Target, a co-chaperone DjlA N-terminal domain-containing protein from Pseudomonadota: MTESRDYLEMSFRSIECFANDGKLDAKELGKIIAIAEKDGEIDQNEVRVLRSIVAKIKPAEVDDAMKAKLAALSKKIEGISG

Starting design, a 69-residue minibinder: GDKKKEIQKKLKKTAKKLKKALKKIMKNGEGEKEFKDLFKEVIELTKELGGENAEYADIFEELLKILES

A model of the two together, with the target as the first chain:
């Protein structure tokens, strides 16, 4: 339930941002990443969702720190799931 | 045109209902079915917008699959 709670919040924030602005921006991506990291446990479903969101945001809007964080999370998860 | 504006208006209304359903889940664990139903409505409306929005619909579909698993 706790992980489901973070996931529900992440899911809703993605939809809310899209519904209001017609897109996700880098500021909202930062908030979504913070939700995913809240408990220090991230699963491959959350990483896949974050990767998909990053792919929709224009590269100029995503700073290097955010890209590096997502890459590190992806690498960490890749080691777990194979 | 006019159809895209109507869809966007429905999206905003549906997102507000989705927020209320989420708050209910967080407060007492009730409303998961309503949340999933509204989530599906968001996906359908996003597909109706078309174009680049279809990629957002794909993201939302993945989120829903996890919720339904």
């Amino acid at each position: 339930m706790t992980e489901s709670r973070d996931y529900l919040e992440m899911s809703f924030r993605s939809i809310e941002c899209f519904a209001n602005d017609g897109k996700l921006d880098a500021k909202e991506l930062g908030k979504i990443i913070a939700i995913a990291e809240k408990d220090g446990e991230i699963d491959q479903n959350e990483v896949r969702v974050l990767r998909s969101i990053v792919a929709k945001i224009k590269p100029a809007e995503v700073d290097d720190a955010m890209k590096a964080k997502l890459a590190a999370l992806s690498k960490k998860i890749e080691g777990i799931s194979g | 045109g006019d159809k895209k504006k109507e869809i966007q208006k429905k999206l905003k209304k549906t997102a507000k209902k989705l927020k209320k359903a989420l708050k209910k889940i967080m407060k007492n664990g009730e409303g998961e079915k309503e949340f999933k139903d509204l989530f599906k409505e968001v996906i359908e409306l996003t597909k109706e917008l078309g174009g680049e929005n279809a990629e957002y619909a794909d993201i939302f579909e993945e989120l829903l699959k996890i919720l339904e698993s």

The site comprised a hydrophobic stretch (target Tyr7, Leu8, Phe12, Ile15 and Phe18) and an adjoining helix (target Val49, Ser52, Ile53 and Lys56). All three binder helices met the former, and helix 3 also covered the latter. Below, residues belong to the binder unless marked as the target's. All structures and binding effects were model predictions, and experiments might show otherwise.

Glu55Ser+Ile59Leu+Lys65Ala ranked far better than the starting design and became the running best. Ser55 traded a contact with target Lys56 for a hydrogen bond to target Glu61, while Ala65 only grazed target Arg48. Leu59 kept isoleucine's contacts with target Ile53 and Lys56 and added target Ser52 and Ile57, suggesting that branching farther from the backbone fitted better. Glu62 also gained a hydrogen bond to target Ser52.

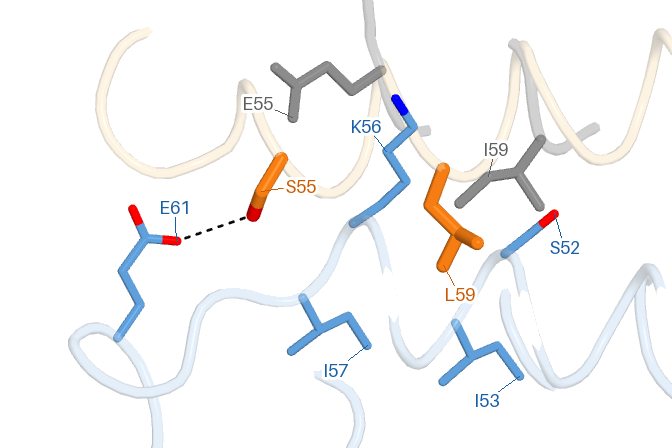
Ile59Leu and Glu55Ser beside target Ser52, Ile53, Lys56, Ile57 and Glu61, with old side chains gray, new ones orange and target residues blue. In every panel, a dashed line is a polar contact in that particular model; the text follows the consensus of the predictions, so the two can differ.

Ala15Val+Leu22Met+Leu63Asp scored far below the running best. Asp63 gave up target Ser11 and Val49 for a hydrogen bond to target Ser52 and a salt bridge with target Lys56, probably poor compensation for lost nonpolar packing. In helix 1, Val15 lay against target Phe12, and Met22 lost target Leu8.

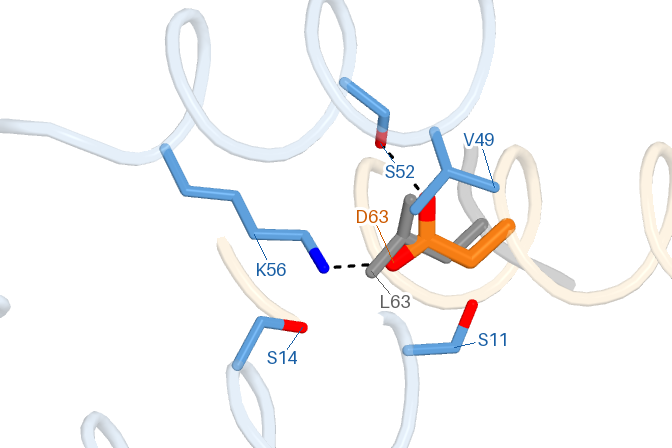
Leu63Asp with target Ser11, Val49, Ser52 and Lys56.

Met26Trp+Asp58Trp+Leu59Glu ranked far worse. The mutant could not be placed reliably, so its contacts were unknown. A carboxylate beside target Ile53 and Ile57 may have been costly, as may bulky tryptophans at positions that had touched target Arg5 and Lys56.

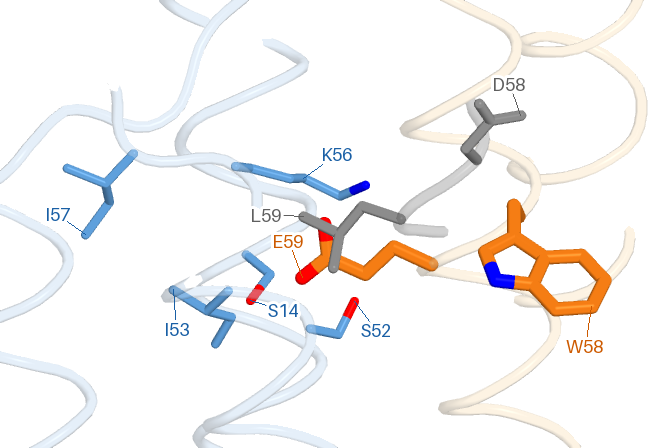
Leu59Glu and Asp58Trp near target Ile53, Lys56 and Ile57.

With Met26Asp+Glu52Arg+Ala65Trp, the modelled interaction got much weaker. Asp26 and Arg52 formed new salt bridges with target Arg5 and Glu61, respectively, while Trp65 found no lasting partner. Exposed ion pairs often add little, and these apparently did not offset losses that included the Ile25 backbone hydrogen bond to target Arg5.

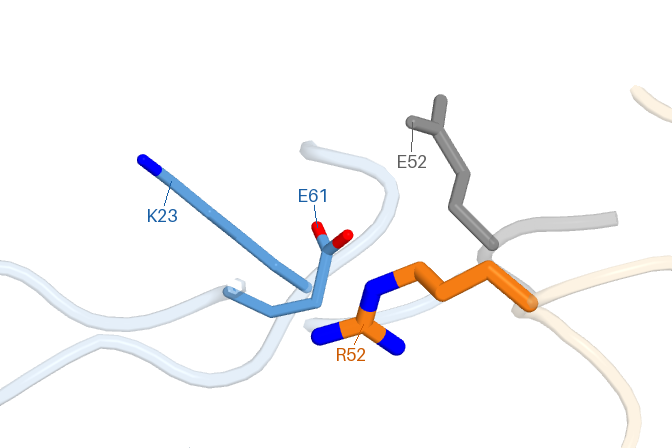
Glu52Arg with target Lys23 and Glu61.

Leu11Gly+Leu59Lys+Phe60Trp fell far below the running best, and no dependable complex emerged. Leu11 and Phe60 had both touched target Phe18. Glycine may have loosened helix 1, tryptophan may have crowded the interface, and lysine put charge at a largely nonpolar contact.

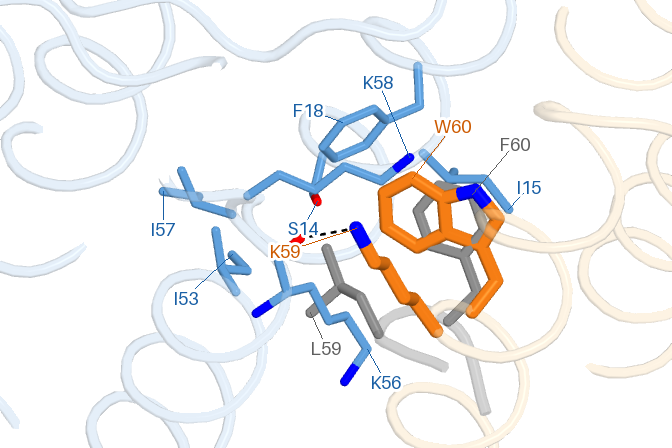
Leu59Lys and Phe60Trp near target Ile15, Phe18, Ile53 and Lys56.

Leu49Glu+Tyr56Phe+Leu67Pro also ranked far worse. Phe56 still met target Phe18 but lacked the hydroxyl for hydrogen bonding to the backbone of target Leu24. Glu49 largely withdrew from target Phe18, and Pro67, a likely helix breaker, exchanged target Tyr7 and Leu8 for target Arg48.

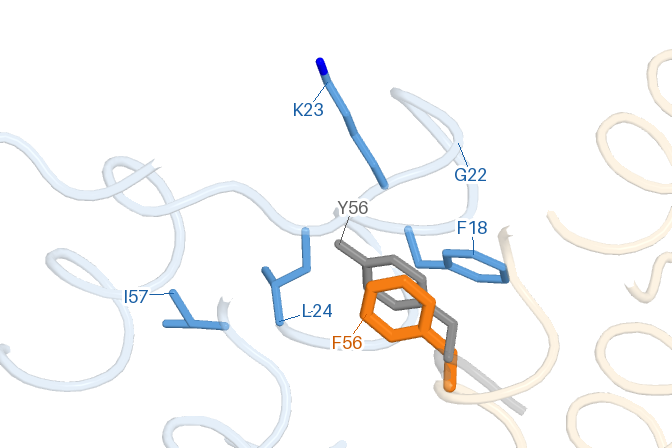
Tyr56Phe with target Phe18, Lys23 and Leu24.

Thr46Phe+Asp58Arg+Ala65Arg greatly weakened the modelled interaction. Phe46 in helix 2 retained target Phe18 and reached target Ala19, but Leu11, Leu49 and Asn53 all lost target Phe18, as though the added ring had displaced them. Neither arginine engaged the target consistently.

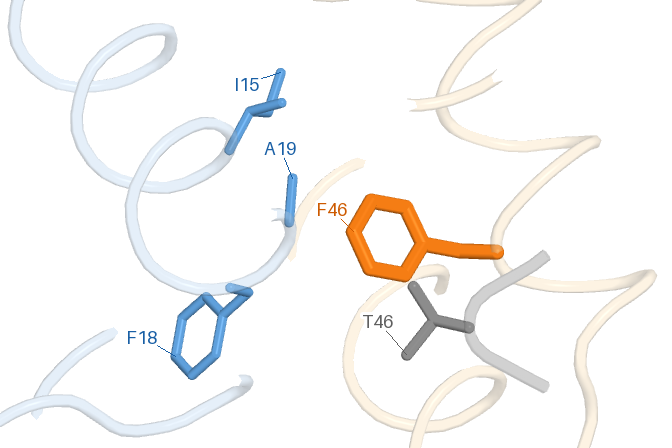
Thr46Phe with target Ile15, Phe18 and Ala19.

Leu11Arg+Leu22Val+Asp58Glu scored far below the running best. The shorter Val22 kept target Phe12 but lost target Leu8 and Glu9. Arg11 left target Phe18 to hydrogen-bond with the backbone of target Ala19, and Glu58 formed a salt bridge with target Lys56. Thinner hydrophobic coverage plausibly outweighed these polar gains.

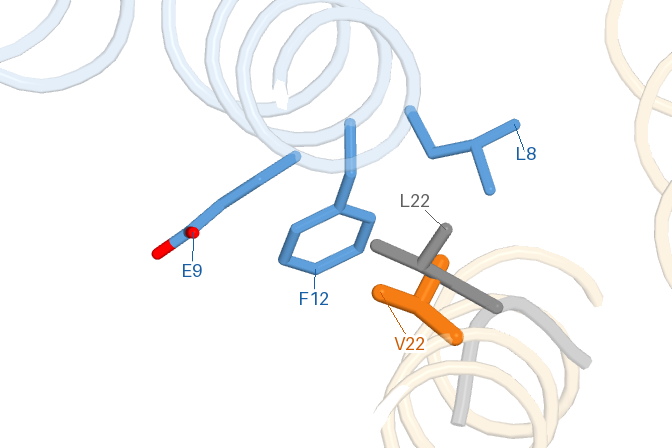
Leu22Val with target Leu8, Glu9 and Phe12.

Asp2Met+Lys17Arg+Lys19Arg ranked better, and all three helix 1 substitutions were carried forward. Positions 2 and 17 had no persistent target contact before or after. Arg19 stayed against target Phe12 but lost a salt bridge with target Glu16 and approached the like-charged target Arg13. The contacts did not explain the gain.

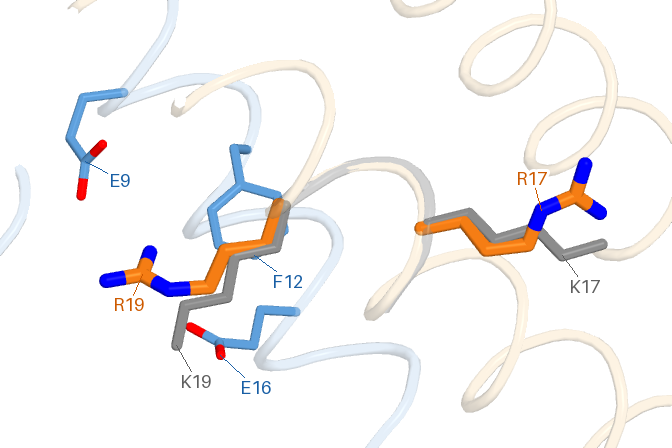
Lys19Arg and Lys17Arg with target Glu9, Phe12 and Glu16.

Leu59Lys+Ile66Trp+Ser69Asp scored far below the new running best, and its binding mode was unresolved. Ile66 had rested on target Tyr7, Arg48 and Val49, and Ser69 had hydrogen-bonded to target Arg48. Either change could have mattered, although charge at position 59 again coincided with an uncertain placement.

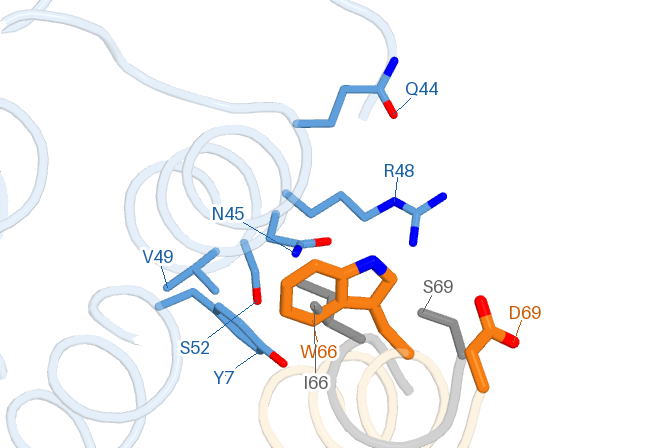
Ile66Trp and Ser69Asp near target Tyr7, Arg48 and Val49.

Ser55Asp+Ala65Leu+Leu67Ala ranked about level with the running best and was not retained. Asp55 replaced the hydrogen bond to target Glu61 with a salt bridge to target Lys58, perhaps offset by repulsion from that glutamate. Leu65 made no stable contact, and Ala67 only brushed target Tyr7 and Leu8, suggesting that a large side chain was dispensable there.

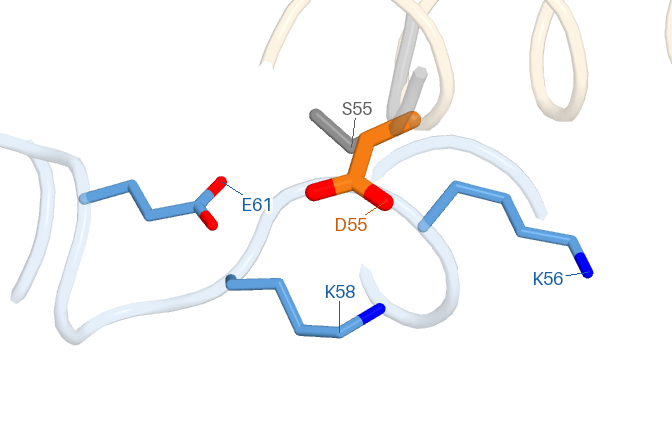
Ser55Asp with target Lys56, Lys58 and Glu61.

For Ile25Ala+Thr46Met+Leu67His, the modelled interaction was much weaker. Ala25 hydrogen-bonded to target Arg5 through its backbone but lacked isoleucine's packing against target Arg5 and Leu8. Met46 and Leu49 both lost target Phe18, while His67 set a polar ring against target Leu8, probably a poorer match than leucine.

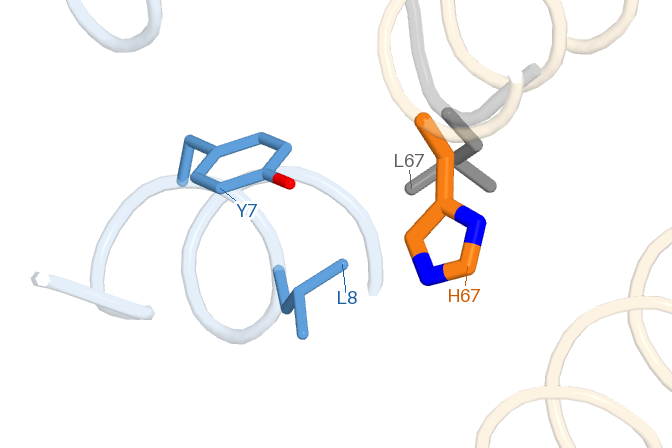
Leu67His with target Tyr7 and Leu8.

Leu18Met+Glu62Gln+Ile66Trp ranked far worse. Met18 preserved contacts with target Phe12 and Ile15, and Trp66 added target Ser52 to isoleucine's partners. Neutral Gln62 hydrogen-bonded to that serine but left target Lys56. Losing an acid beside the lysine, or crowding by tryptophan, may have been responsible.

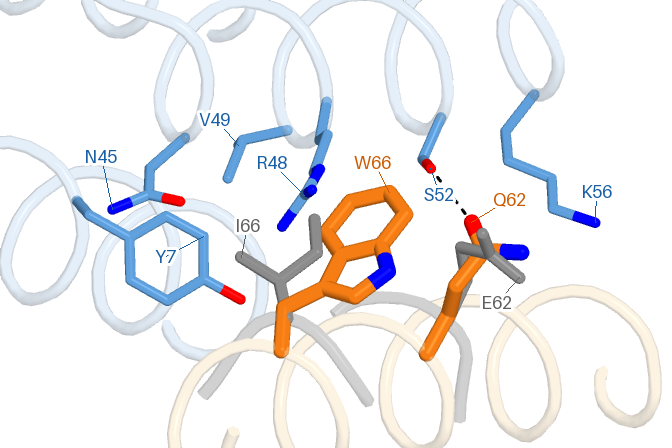
Ile66Trp and Glu62Gln with target Tyr7, Val49, Ser52 and Lys56.

Leu11Ile+Tyr56Asp+Asp58Lys scored below the running best. Asp56 still touched target Phe18 and gained a salt bridge with target Lys56, but lost tyrosine's hydrogen bond to target Leu24 and its reach to target Lys23 and Ile57. Lys58 disengaged from target Lys56, consistent with charge repulsion, and Ile11 remained marginal.

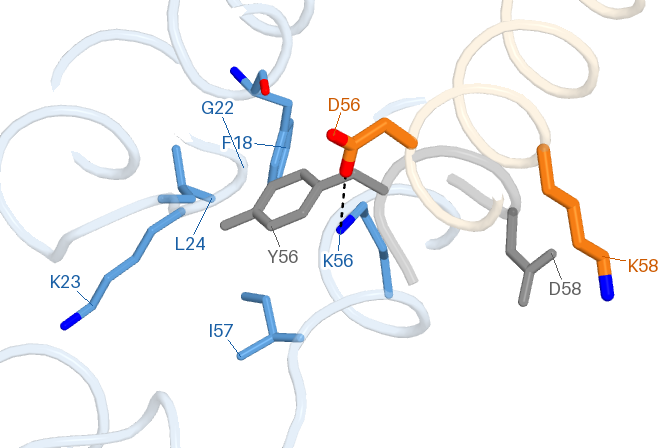
Tyr56Asp and Asp58Lys with target Phe18, Leu24 and Lys56.

Arg19Lys+Asn53Tyr+Leu59Phe made the modelled interaction much weaker. Lys19 and Tyr53 kept their predecessors' contacts with target Phe12 and Phe18, respectively. Phe59 gained target Ser14 but lost target Ile57, and Ser55 lost its bond to target Glu61, suggesting that the ring shifted helix 3.

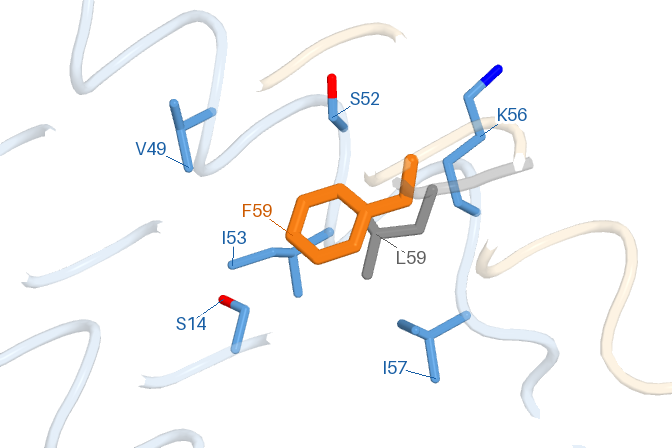
Leu59Phe with target Ser14, Ile53, Lys56 and Ile57.

Ala15Glu+Ser55Leu+Leu59Phe likewise ranked far worse. Phe59 exchanged target Ser52 and Ile57 for target Ser14 and Leu24, and Leu55 could not supply serine's hydrogen bond. Glu15 made fuller contact than alanine but brought its charge near target Glu16, probably unfavorably.

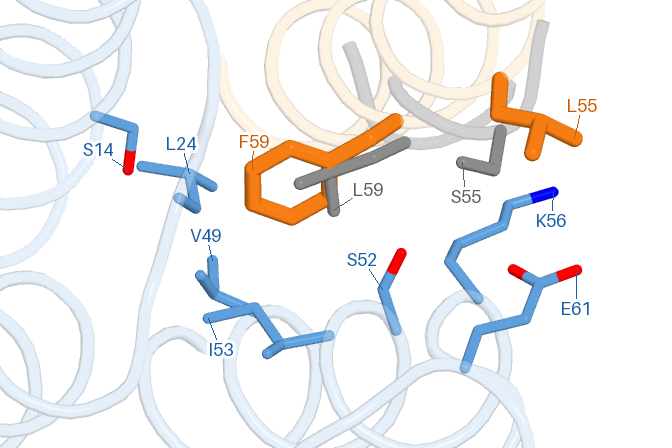
Leu59Phe and Ser55Leu with target Ser14, Leu24, Ile53 and Glu61.

Glu52Asn+Leu59Tyr+Leu67Ala scored far below the running best. Tyr59 retained leucine's partners and added a hydrogen bond to target Ser14, Asn52 lost a faint contact with target Glu61, and Ala67 moved from target Leu8 to target Tyr7. These contacts offered no clear cause, but the earlier tolerance of Ala67 cast suspicion on the aromatic ring.

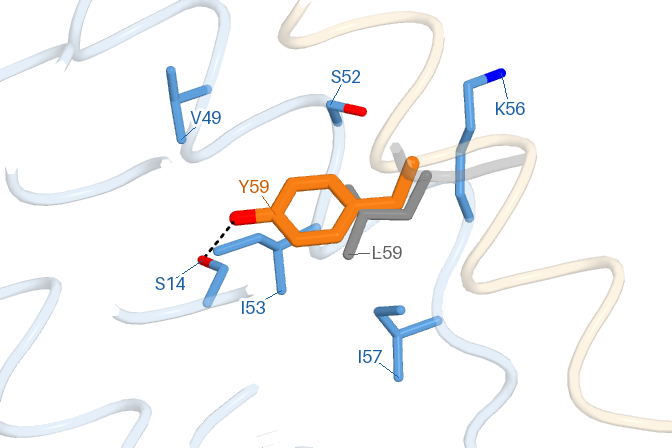
Leu59Tyr with target Ser14, Ser52, Ile53 and Ile57.

With Lys12Arg+Glu62Asp+Leu67Ile, the modelled interaction got stronger, and this mutant became the running best. Arg12 and Ile67 preserved contacts with target Ala19 and Leu8, respectively. Asp62 stayed against target Ser52 and formed a salt bridge with target Lys56. The shorter acid may have positioned its charge better, although its effect was not isolated.

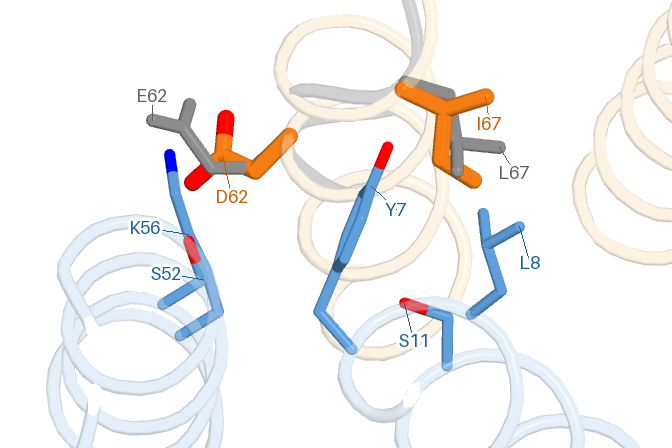
Glu62Asp and Leu67Ile with target Leu8, Ser52 and Lys56.

Leu11Pro+Arg12Met+Asp62Tyr ranked far worse. Tyr62 replaced the salt bridge to target Lys56 with a hydrogen bond, although Asp58 took up the ion pairing. Met12 moved from target Ala19 to target Asn20, while Pro11 lost target Phe18 and probably distorted helix 1.

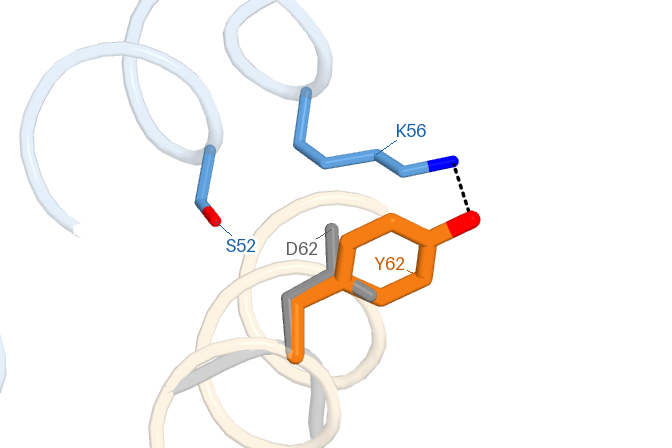
Asp62Tyr with target Ser52 and Lys56.

The best design overall carried Asp2Met+Lys12Arg+Lys17Arg+Lys19Arg+Glu55Ser+Ile59Leu+Glu62Asp+Lys65Ala+Leu67Ile. It ranked far better than the start, and its interface was predicted with confidence.

Final sequence: GMKKKEIQKKLRKTAKRLRKALKKIMKNGEGEKEFKDLFKEVIELTKELGGENASYADLFEDLLAIIES

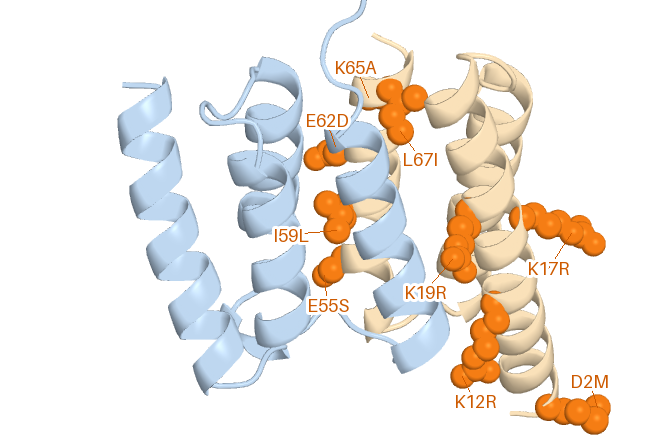
The final complex, with the target pale blue, the binder pale orange and side chains that differ from the start as orange spheres.

The predictions favored a hydrophobic face spanning all three helices. Leu18, Leu22, Phe39 and Val42 covered the patch formed by target Leu8, Phe12 and Ile15, while Leu11, Thr46, Leu49, Tyr56 and Phe60 surrounded target Phe18, with the tyrosine also bonding to the backbone of target Leu24. Along the adjoining target helix, medium-sized aliphatic residues were preferred: leucine at 59 and 63, and isoleucine at 66. The favored rim had an acid at 62 for target Lys56 and small polar residues at 55 and 69 for target Glu61 and Arg48.

Because substitutions always came in groups, individual preferences remained inferences. The predictions argued most consistently against charged or aromatic residues at 59, and also against bulk at 46 or 66, proline within the helices, and trading hydrophobic packing for extra salt bridges.